The target was the mycothiol-dependent maleylpyruvate isomerase metal-binding domain-containing protein from Actinomycetes.

Target sequence: MSVARDERKALVDLMTELGPDAPTLCGTWTNRDLAAHLAIRERRPDTAPGILLKPFAKWSEKVQDDYAHKAWGELLELVRTPPFWIQPLDSYINTTEYFVHHEDVRRAQADWEPRPYDGKREHVLWKFLPFTARMTYRSSPVGVTLVRPDGAHIVAKPGANGVVITGEVAELVMLAFGRDQARVEYSGDADAVERVRSLNRSV

Starting nanobody binder, numbered sequentially along the chain: EVQLVESGGGLVQPGRSLTLSCAASGFILWPGNPGWYRQAPGKQRELVAAIDNGRIQYADSVKGRFTISRDNAKNSIYLQMNSLRPEDTALYYCAAFYWILSLSYWGQGTQVTVSS

Predicted starting complex, target first:
């Protein structure tokens, strides 16, 4: 069973438990908004051009409104049962998406704790982290290196007198995607650390 | 190049007004549920106002004083801030969140200082 499928199931189960009005880490999104987002992502690829092309942006907005008004049970089923054309892509493209959003729901709860180590999940996340990290730390005024507990590292931004960010792979991924709730350790010059902490991590 | 650029911040006296602007380039802002966030020194970043799928949301502390609006033709959102108070002093950010690749775009921020 792929990591993406495991994360999808866990996310849907959690959203079922918490209900449609529970918060997420995604700005103002509740679980309803997140579920609509995920369903649209997979079932309405015709909306993707609306991110870049004005003629399609109105259509994307209409689709988002339609999905936001669907019944909660319907939204959950749409996320739970992906379209057949998604399944060949599930092992890679979807792992980060469902991992991050599963954590967005989990970490919005007051008593959240990091999940147990999962070697399969960590391997897939680590494999793709260099791309994301190089993009999101690109504007750092200093070097940034991400280090996991066994000493393996990614150079997110080259540079002298840089900042080292140490943490579990899951935390390094969440931080790279701009979720400052990530549990990591910063080391380096105090001014450099503050600049990196304050960095807007756009993808 | 993908950017969100905030403008309109400054130093103002309590009770006065400011209008913040945020213009997006390289992507279309409005399907991304754009909004305004602020961070005061020593505090966590907080939502101020957002347009989320056509619905407007405000933080309780700004309801009735601040108004968010958008101009799709200019690919921009605005924050009209009336009756400013010293506690509104913060770095104000524009942000948008998208359904693909967990994308989020943030601006650099514009400082608003309300001082008597």
């Amino acid at each position: 069973m792929s990591v993406a499928r495991d994360e999808r199931k866990a996310l849907v189960d959690l959203m079922t438990e918490l209900g449609p009005d529970a918060p997420t880490l995604c700005g103002t999104w509740t679980n309803r908004d997140l579920a609509a987002h995920l369903a649209i992502r997979e079932r309405r690829p015709d909306t993707a051009p609306g991110i870049l092309l004005k003629p399609f942006a109105k259509w994307s907005e209409k689709v988002q409104d339609d999905y936001a008004h669907k019944a909660w049970g319907e939204l959950l089923e749409l996320v739970r049962t992906p379209p057949f054309w998604i399944q060949p892509l599930d092992s890679y493209i979807n792992t980060t998406e469902y991992f991050v959003h599963h954590e967005d729901v989990r970490r919005a709860q007051a008593d959240w704790e990091p999940r147990p180590y999962d070697g399969k999940r960590e391997h897939v996340l680590w494999k793709f982290l260099p791309f994301t990290a190089r993009m999101t730390y690109r504007s750092s005024p200093v070097g940034v290196t991400l280090v996991r507990p066994d000493g393996a590292h990614i150079v997110a931004k080259p540079g002298a007198n840089g900042v080292v960010i140490t943490g579990e792979v899951a935390e390094l991924v969440m931080l790279a995607f701009g979720r400052d709730q990530a549990r990591v350790e910063y080391s380096g010059d105090a001014d450099a650390v503050e600049r990196v902490r304050s960095l807007n991590r756009s993808v | 190049e993908v950017q969100l650029v905030e403008s309109g911040g400054g130093l103002v006296q309590p009770g006065r007004s400011l209008t913040l602007s945020c213009a997006a380039s390289g992507f279309i802002l409005w399907p991304g549920n754009p909004g305004w966030y602020r961070q005061a020194p020593g505090k966590q970043r907080e939502l101020v106002a957002a347009i989320d799928n056509g619905r407007i949301q405000y933080a309780d502390s700004v309801k009735g004083r601040f108004t968010i609006s958008r101009d799709n033709a200019k690919n921009s959102i605005y924050l009209q801030m009336n009756s400013l108070r010293p506690e509104d002093t913060a770095l104000y950010y524009c942000a948008a969140f998208y359904w693909i690749l967990s994308l989020s775009y943030w601006g650099q921020g514009t400082q608003v200082t309300v001082s008597s």

Every structure here was a computed model of the two proteins together, and every binding outcome was a prediction rather than a measurement.

## Step 1: I100->E

With I100->E, the binder likely ranked far below the baseline, which at this point was the starting design. In the binder's CDR3 loop, I100 had rested against target A48 and I51, whereas the glutamate variant could not be placed reliably. Burying a charge against those nonpolar side chains was probably too costly.

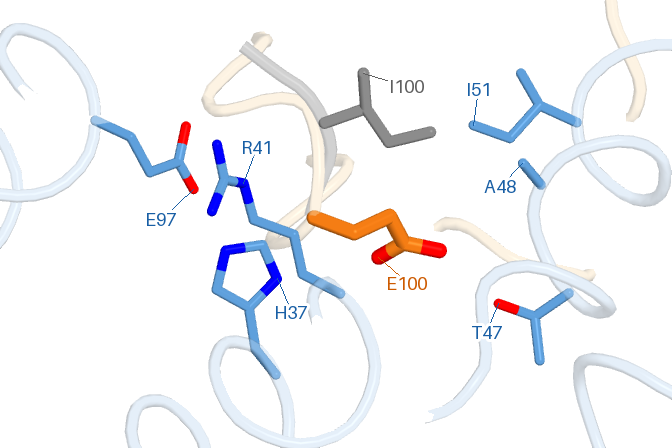
I100->E laid onto the earlier pose, with the old side chain gray, the new one orange, and target H37, R41, T47, A48, I51 and E97 blue. Throughout, dashed lines are the polar contacts of just the one model drawn; a bond that most other predictions lack is treated as absent in the text.

## Step 2: G26->Y

The next swap was G26->Y in CDR1, and predicted affinity worsened sharply. The glycine had only grazed target L52, and the variant had no dependable pose. There may have been no room for a ring, or the loop may have needed glycine's flexibility.

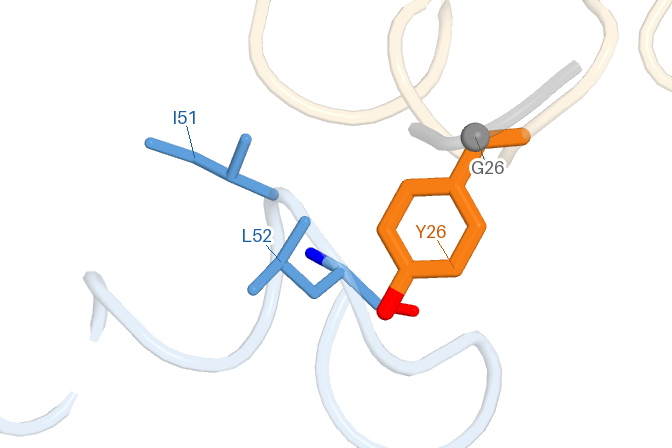
G26->Y laid onto the earlier pose, beside target I51 and L52.

## Step 3: W30->Y

For the W30->Y variant, predicted affinity roughly matched the baseline. The CDR1 tryptophan had leaned on target K54 and A57. Tyrosine met target A57 and E61 and hydrogen bonded to the backbone of K58, while binder W99 exchanged some neighbors. It looked like an even trade, and W30 stayed.

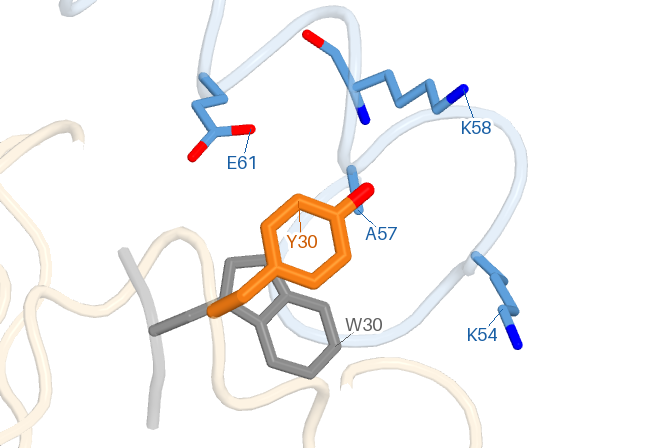
W30->Y with target K54, A57, K58 and E61.

## Step 4: W99->Y

With W99->Y, the binder was predicted to rank far above the baseline, and it became the new one. The CDR3 tryptophan had touched target H37, T47, I51, S60 and Q64. In a shifted pose, tyrosine settled among target W29, D33, A36, H37, I40 and Q64. Its backbone kept a hydrogen bond to H37 and added one to Q64, and its hydroxyl bonded to D33.

The smaller ring probably fitted this mostly helical pocket better while giving the aspartate a polar partner. Nearby, binder W30 and P31 both gained contact with target E61, though binder R70 lost its salt bridge to that residue.

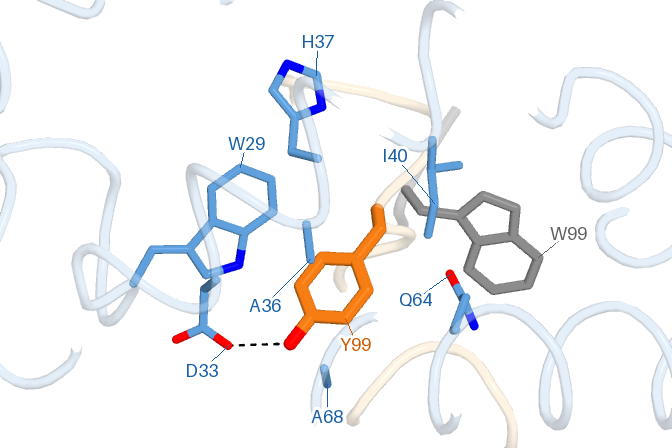
W99->Y, with the old binder laid onto the new pose, among target W29, D33, A36, H37, I40, Q64 and A68.

## Step 5: G54->R

After G54->R in CDR2, predicted affinity held about steady. Glycine had made no lasting contact, while arginine reached target D65 and H69 and formed a salt bridge with D66. The cost of immobilizing a long, well-hydrated side chain may have canceled those gains. The swap was not kept.

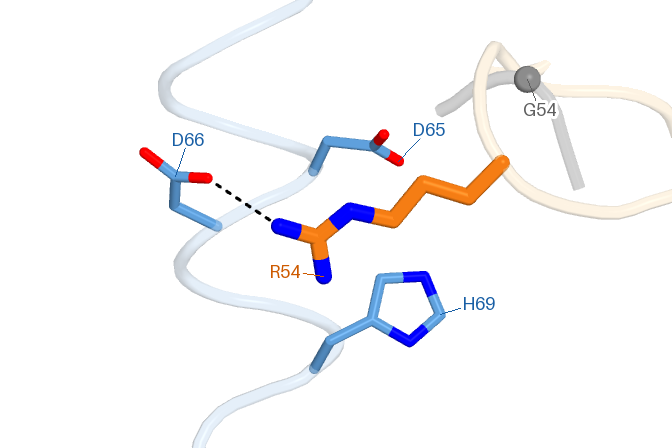
G54->R, with the old binder laid onto the new pose, near target D65, D66 and H69.

## Step 6: S104->G

The S104->G variant was about level with the baseline in computed affinity. This CDR3 serine had no consistent partner, and glycine only brushed target S202. Hydrogen bonds appeared from binder Y98 to the target G50 backbone and from binder S102 to target E97, without evident benefit. S104 remained.

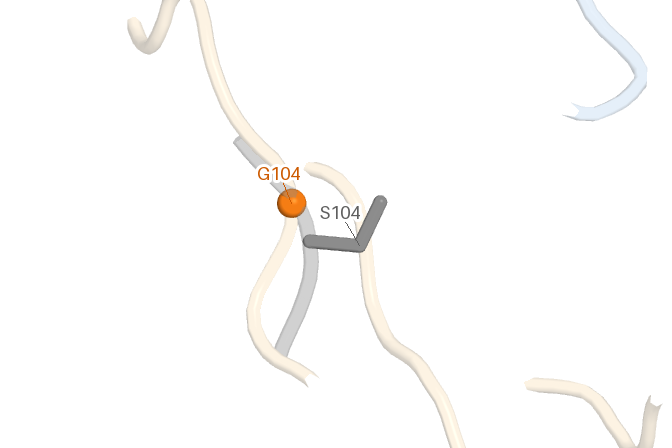
S104->G, with no target residue close enough to draw.

## Step 7: R55->Q

With R55->Q, the binder likely ranked alongside the baseline. The CDR2 arginine had skimmed target D65 and H69, and glutamine made no steady contact. The charge seemed to contribute little in this pose, and the baseline was unchanged.

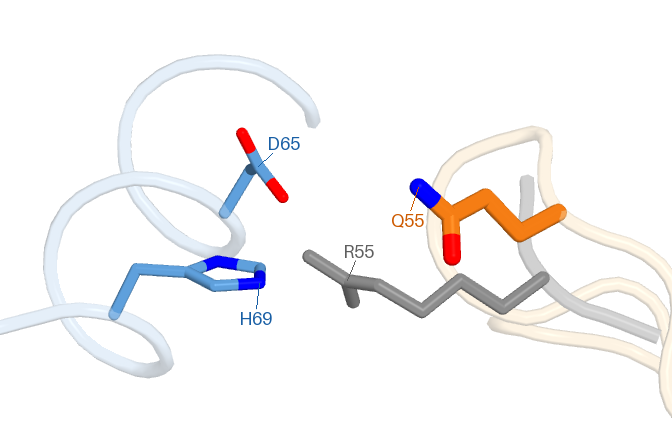
R55->Q near target D65 and H69.

## Step 8: Y98->T

Next came Y98->T in CDR3, and predicted affinity worsened. Tyrosine had lain against target I51, whereas threonine made only glancing contact with target W29, H37, I51 and Q64. Binder I100 also lost touch with target I40. Threonine was probably too short to cover I51 as a ring could, and the swap was dropped.

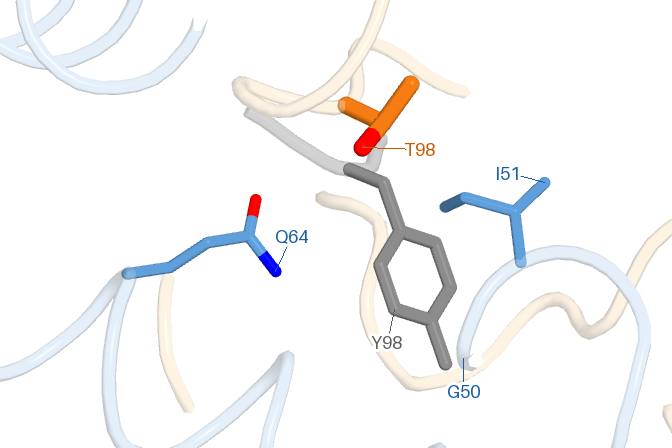
Y98->T with target G50, I51 and Q64.

## Step 9: P31->W and I100->N

For the variant combining P31->W and I100->N, expected affinity fell far below the baseline. In CDR1, P31 had contacted target A57 and E61, with a backbone hydrogen bond to Q64. Binder I100 had sat against target I40, P45 and A48. The variant had no reliable pose. Added bulk in CDR1 or a polar amide in a nonpolar patch could each have been responsible.

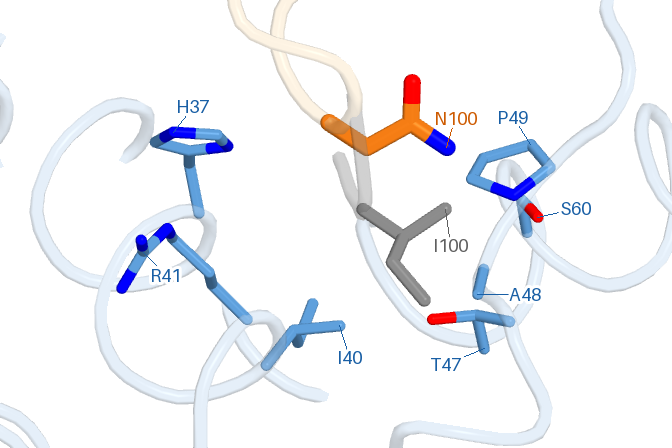
I100->N with target H37, I40, R41, T47, A48, P49 and S60.

## Step 10: Y98->F

With Y98->F, the binder likely ranked above the baseline, and the swap was carried forward. Both rings lay against target I51, so the direct contacts did not explain the gain. Perhaps a hydroxyl was a liability beside this nonpolar residue. The salt bridge from binder R70 to target E61 returned, but it had also done so with the unfavorable threonine.

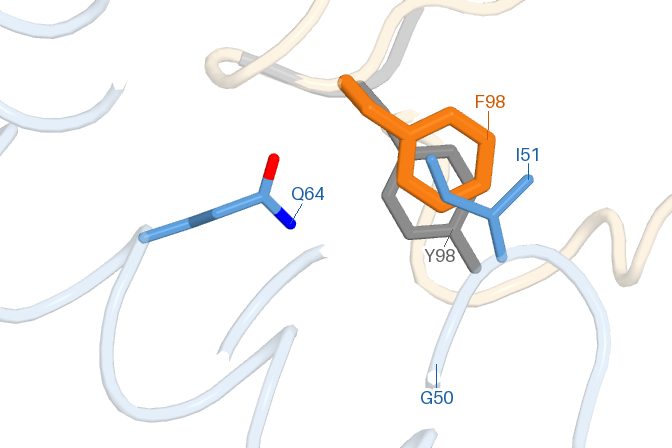
Y98->F with target G50, I51 and Q64.

## Step 11: Y99->F

After Y99->F, predicted affinity dropped steeply. Phenylalanine kept most of tyrosine's neighbors and the backbone hydrogen bonds to target H37 and Q64, but lost the bond to target D33 and contact with A68. That pointed to the hydroxyl as a key part of the fit, and Y99 stayed. Removing the same group had helped one position earlier in the chain, where it had no steady partner.

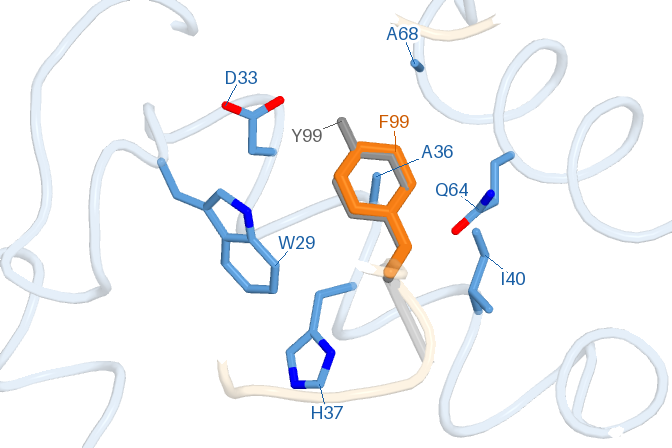
Y99->F among target W29, D33, A36, H37, I40, Q64 and A68.

## Step 12: I100->L

The I100->L variant had lower predicted affinity than the baseline and was set aside. Both side chains touched target I40 and A48, leaving no lost contact to blame. Isoleucine branches closer to the backbone than leucine does, so shape may have mattered here as well as hydrophobicity.

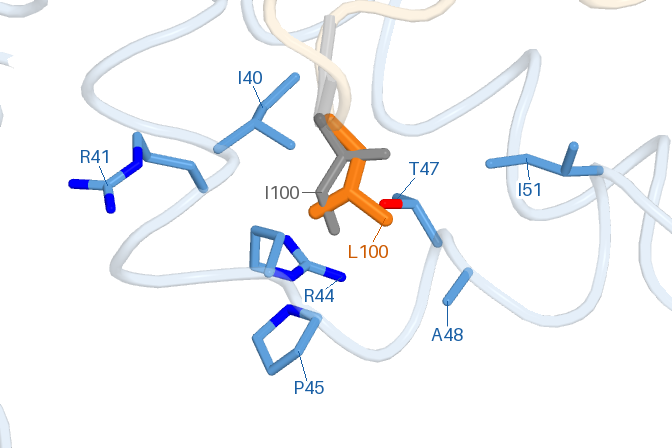
I100->L with target I40, R41, R44, P45, T47, A48 and I51.

## Step 13: G54->R and F97->Y

With G54->R and F97->Y together, the binder likely ranked above the baseline, and both swaps were kept. The pose shifted. Where G54 had grazed target E61, arginine formed a salt bridge with target D33 and lay along A68 and H69. In CDR3, F97 had touched target W29, and tyrosine extended that contact to C26 and G27, hydrogen bonding to the G27 backbone.

Binder N33, Y37 and L47 also gained contacts with that target loop, while binder R55 lost its links to target D65 and H69. G54->R alone had been neutral on an earlier baseline, which hinted at a role for the tyrosine. But F97->Y was not tried alone and the arginine had changed partners, so the credit belonged to the pair.

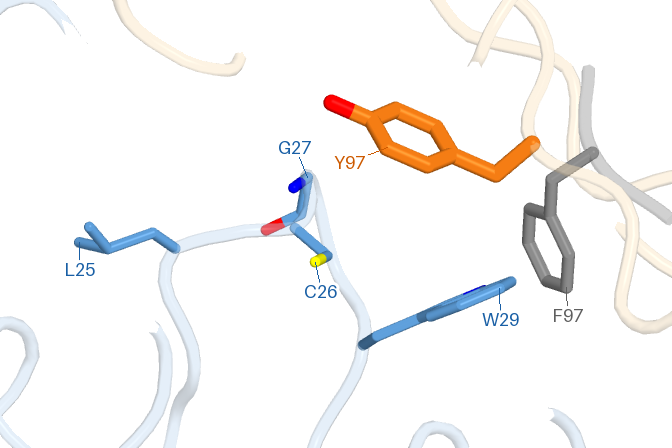
F97->Y beside target L25, C26, G27 and W29.

## Step 14: F98->Y

This step restored tyrosine with F98->Y, and predicted affinity declined. Either ring again met target I51, although binder Q57 lost its hydrogen bond to target T28. The result agreed with step 10 and supported a preference for a plain hydrophobic ring, so F98 stayed.

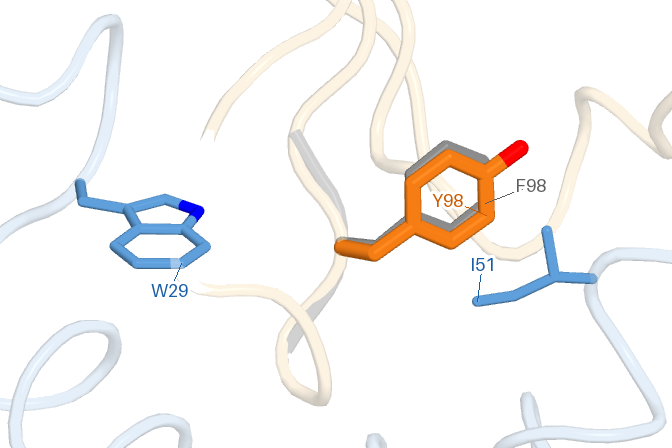
F98->Y with target W29 and I51.

## Step 15: P31->Q and F98->Q

For the variant carrying P31->Q and F98->Q, computed affinity fell far below the baseline. Binder Q31 bonded to the backbone of target A57, replacing proline's contacts with A57 and Q64. Binder Q98 left target I51 and only brushed L52. As the pose moved, binder F27 and I28 also lost their hold on I51. Uncovering that residue probably hurt, though the two swaps' effects could not be separated.

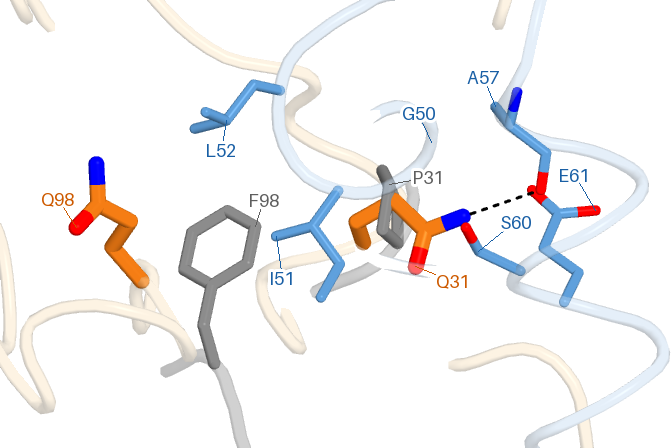
P31->Q and F98->Q, with the old binder laid onto the new pose, near target G50, I51, L52, A57, S60 and E61.

## Step 16: Y97->F and S102->K

With Y97->F and S102->K, both in CDR3, the binder likely ranked far below the baseline. Phenylalanine touched target V203, giving up tyrosine's contacts with C26, G27 and W29. Serine had hydrogen bonded to target R41 and E97, while lysine formed a salt bridge with E97 and leaned on F177. The lost loop contacts, or a long positive side chain near target R41, may have outweighed the new bridge. Neither swap was kept.

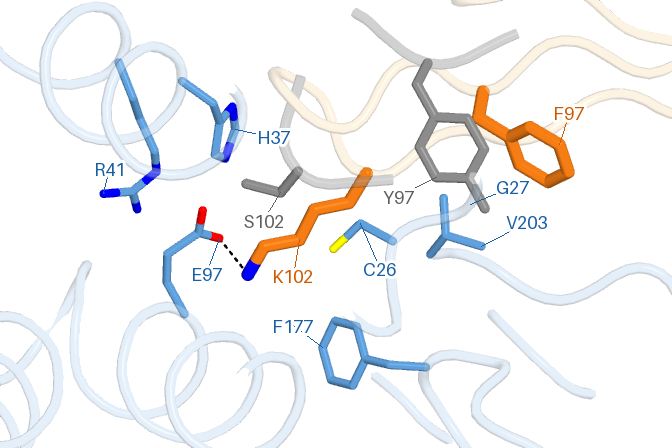
S102->K and Y97->F with target C26, G27, H37, R41, E97, F177 and V203.

## Step 17: S104->G

S104->G came up again, and this time predicted affinity worsened. Serine had lightly touched target S202 and V203, and glycine grazed only S202. Binder Y97 lost its hydrogen bond to the target G27 backbone. A looser CDR3 may have disturbed that bond, which had not existed when the same swap was neutral in step 6. S104 stayed.

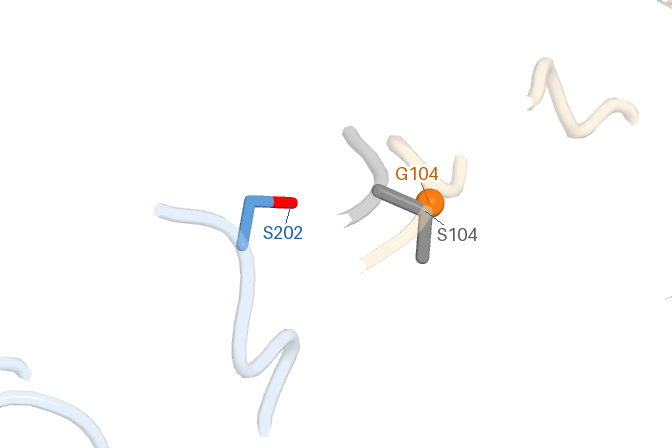
S104->G beside target S202.

## Step 18: Y99->L

The Y99->L variant had far lower predicted affinity than the baseline. Leucine still sat among target W29, D33, H37, I40 and Q64, but lost contact with A36 and the hydrogen bond to D33. As with phenylalanine, nonpolar bulk alone seemed a poor match for this pocket.

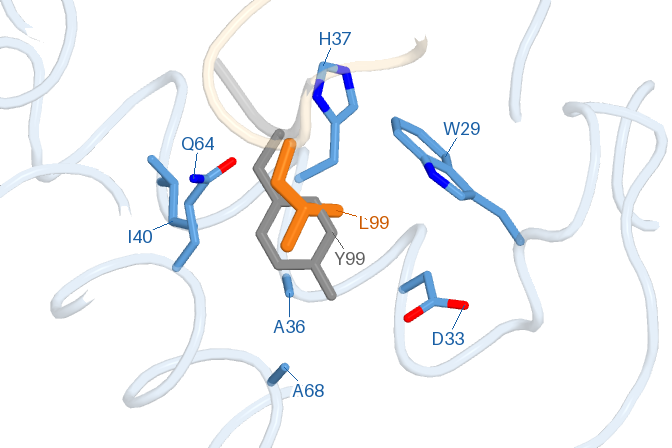
Y99->L among target W29, D33, A36, H37, I40, Q64 and A68.

## What the predictions favored

The best design in the series was the baseline from step 13. It carried G54->R, F97->Y, Y98->F and W99->Y, and its predicted binding ranked far above the start.

Final sequence: EVQLVESGGGLVQPGRSLTLSCAASGFILWPGNPGWYRQAPGKQRELVAAIDNRRIQYADSVKGRFTISRDNAKNSIYLQMNSLRPEDTALYYCAAYFYILSLSYWGQGTQVTVSS

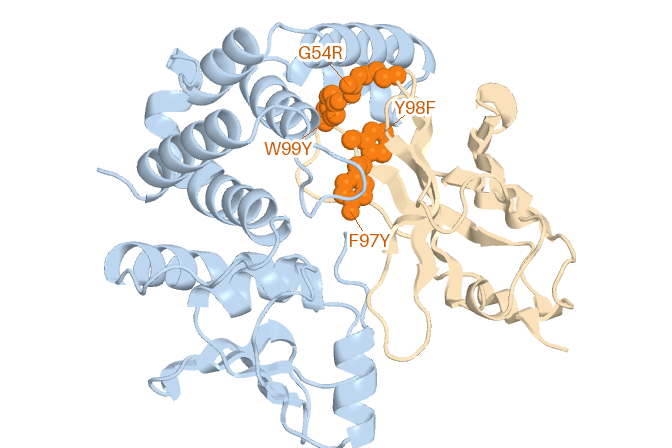
The whole final complex, with the target pale blue, the binder pale orange, and the side chains that differ from the start as orange spheres.

Above all, the predictions favored tyrosine at binder position 99, with its ring against target H37 and I40 and its hydroxyl bonded to D33. Beside it, they favored phenylalanine at 98 and isoleucine at 100, covering the nonpolar surface around target A48 and I51. Binder Y97 and R54 helped as a pair, reaching the target's G27 loop and D33 respectively.

The models also supported keeping binder G26 and, with Y97 present, S104. Binder F27 and I28 helped cover target I51 but were never varied, and the case for binder P31 and S102 rested only on double swaps. Tyrosine at binder position 30 and glutamine at 55 were tolerated on earlier baselines.

The changes to avoid, by these predictions, were tryptophan, phenylalanine or leucine at 99, a charge or even different branching at 100, a hydroxyl or short polar side chain at 98, and a bulky ring at 26. An added salt bridge was no guarantee of better predicted binding. The favored designs covered the target's nonpolar patch with closely fitting hydrophobic side chains and placed ring hydroxyls where the target offered a partner.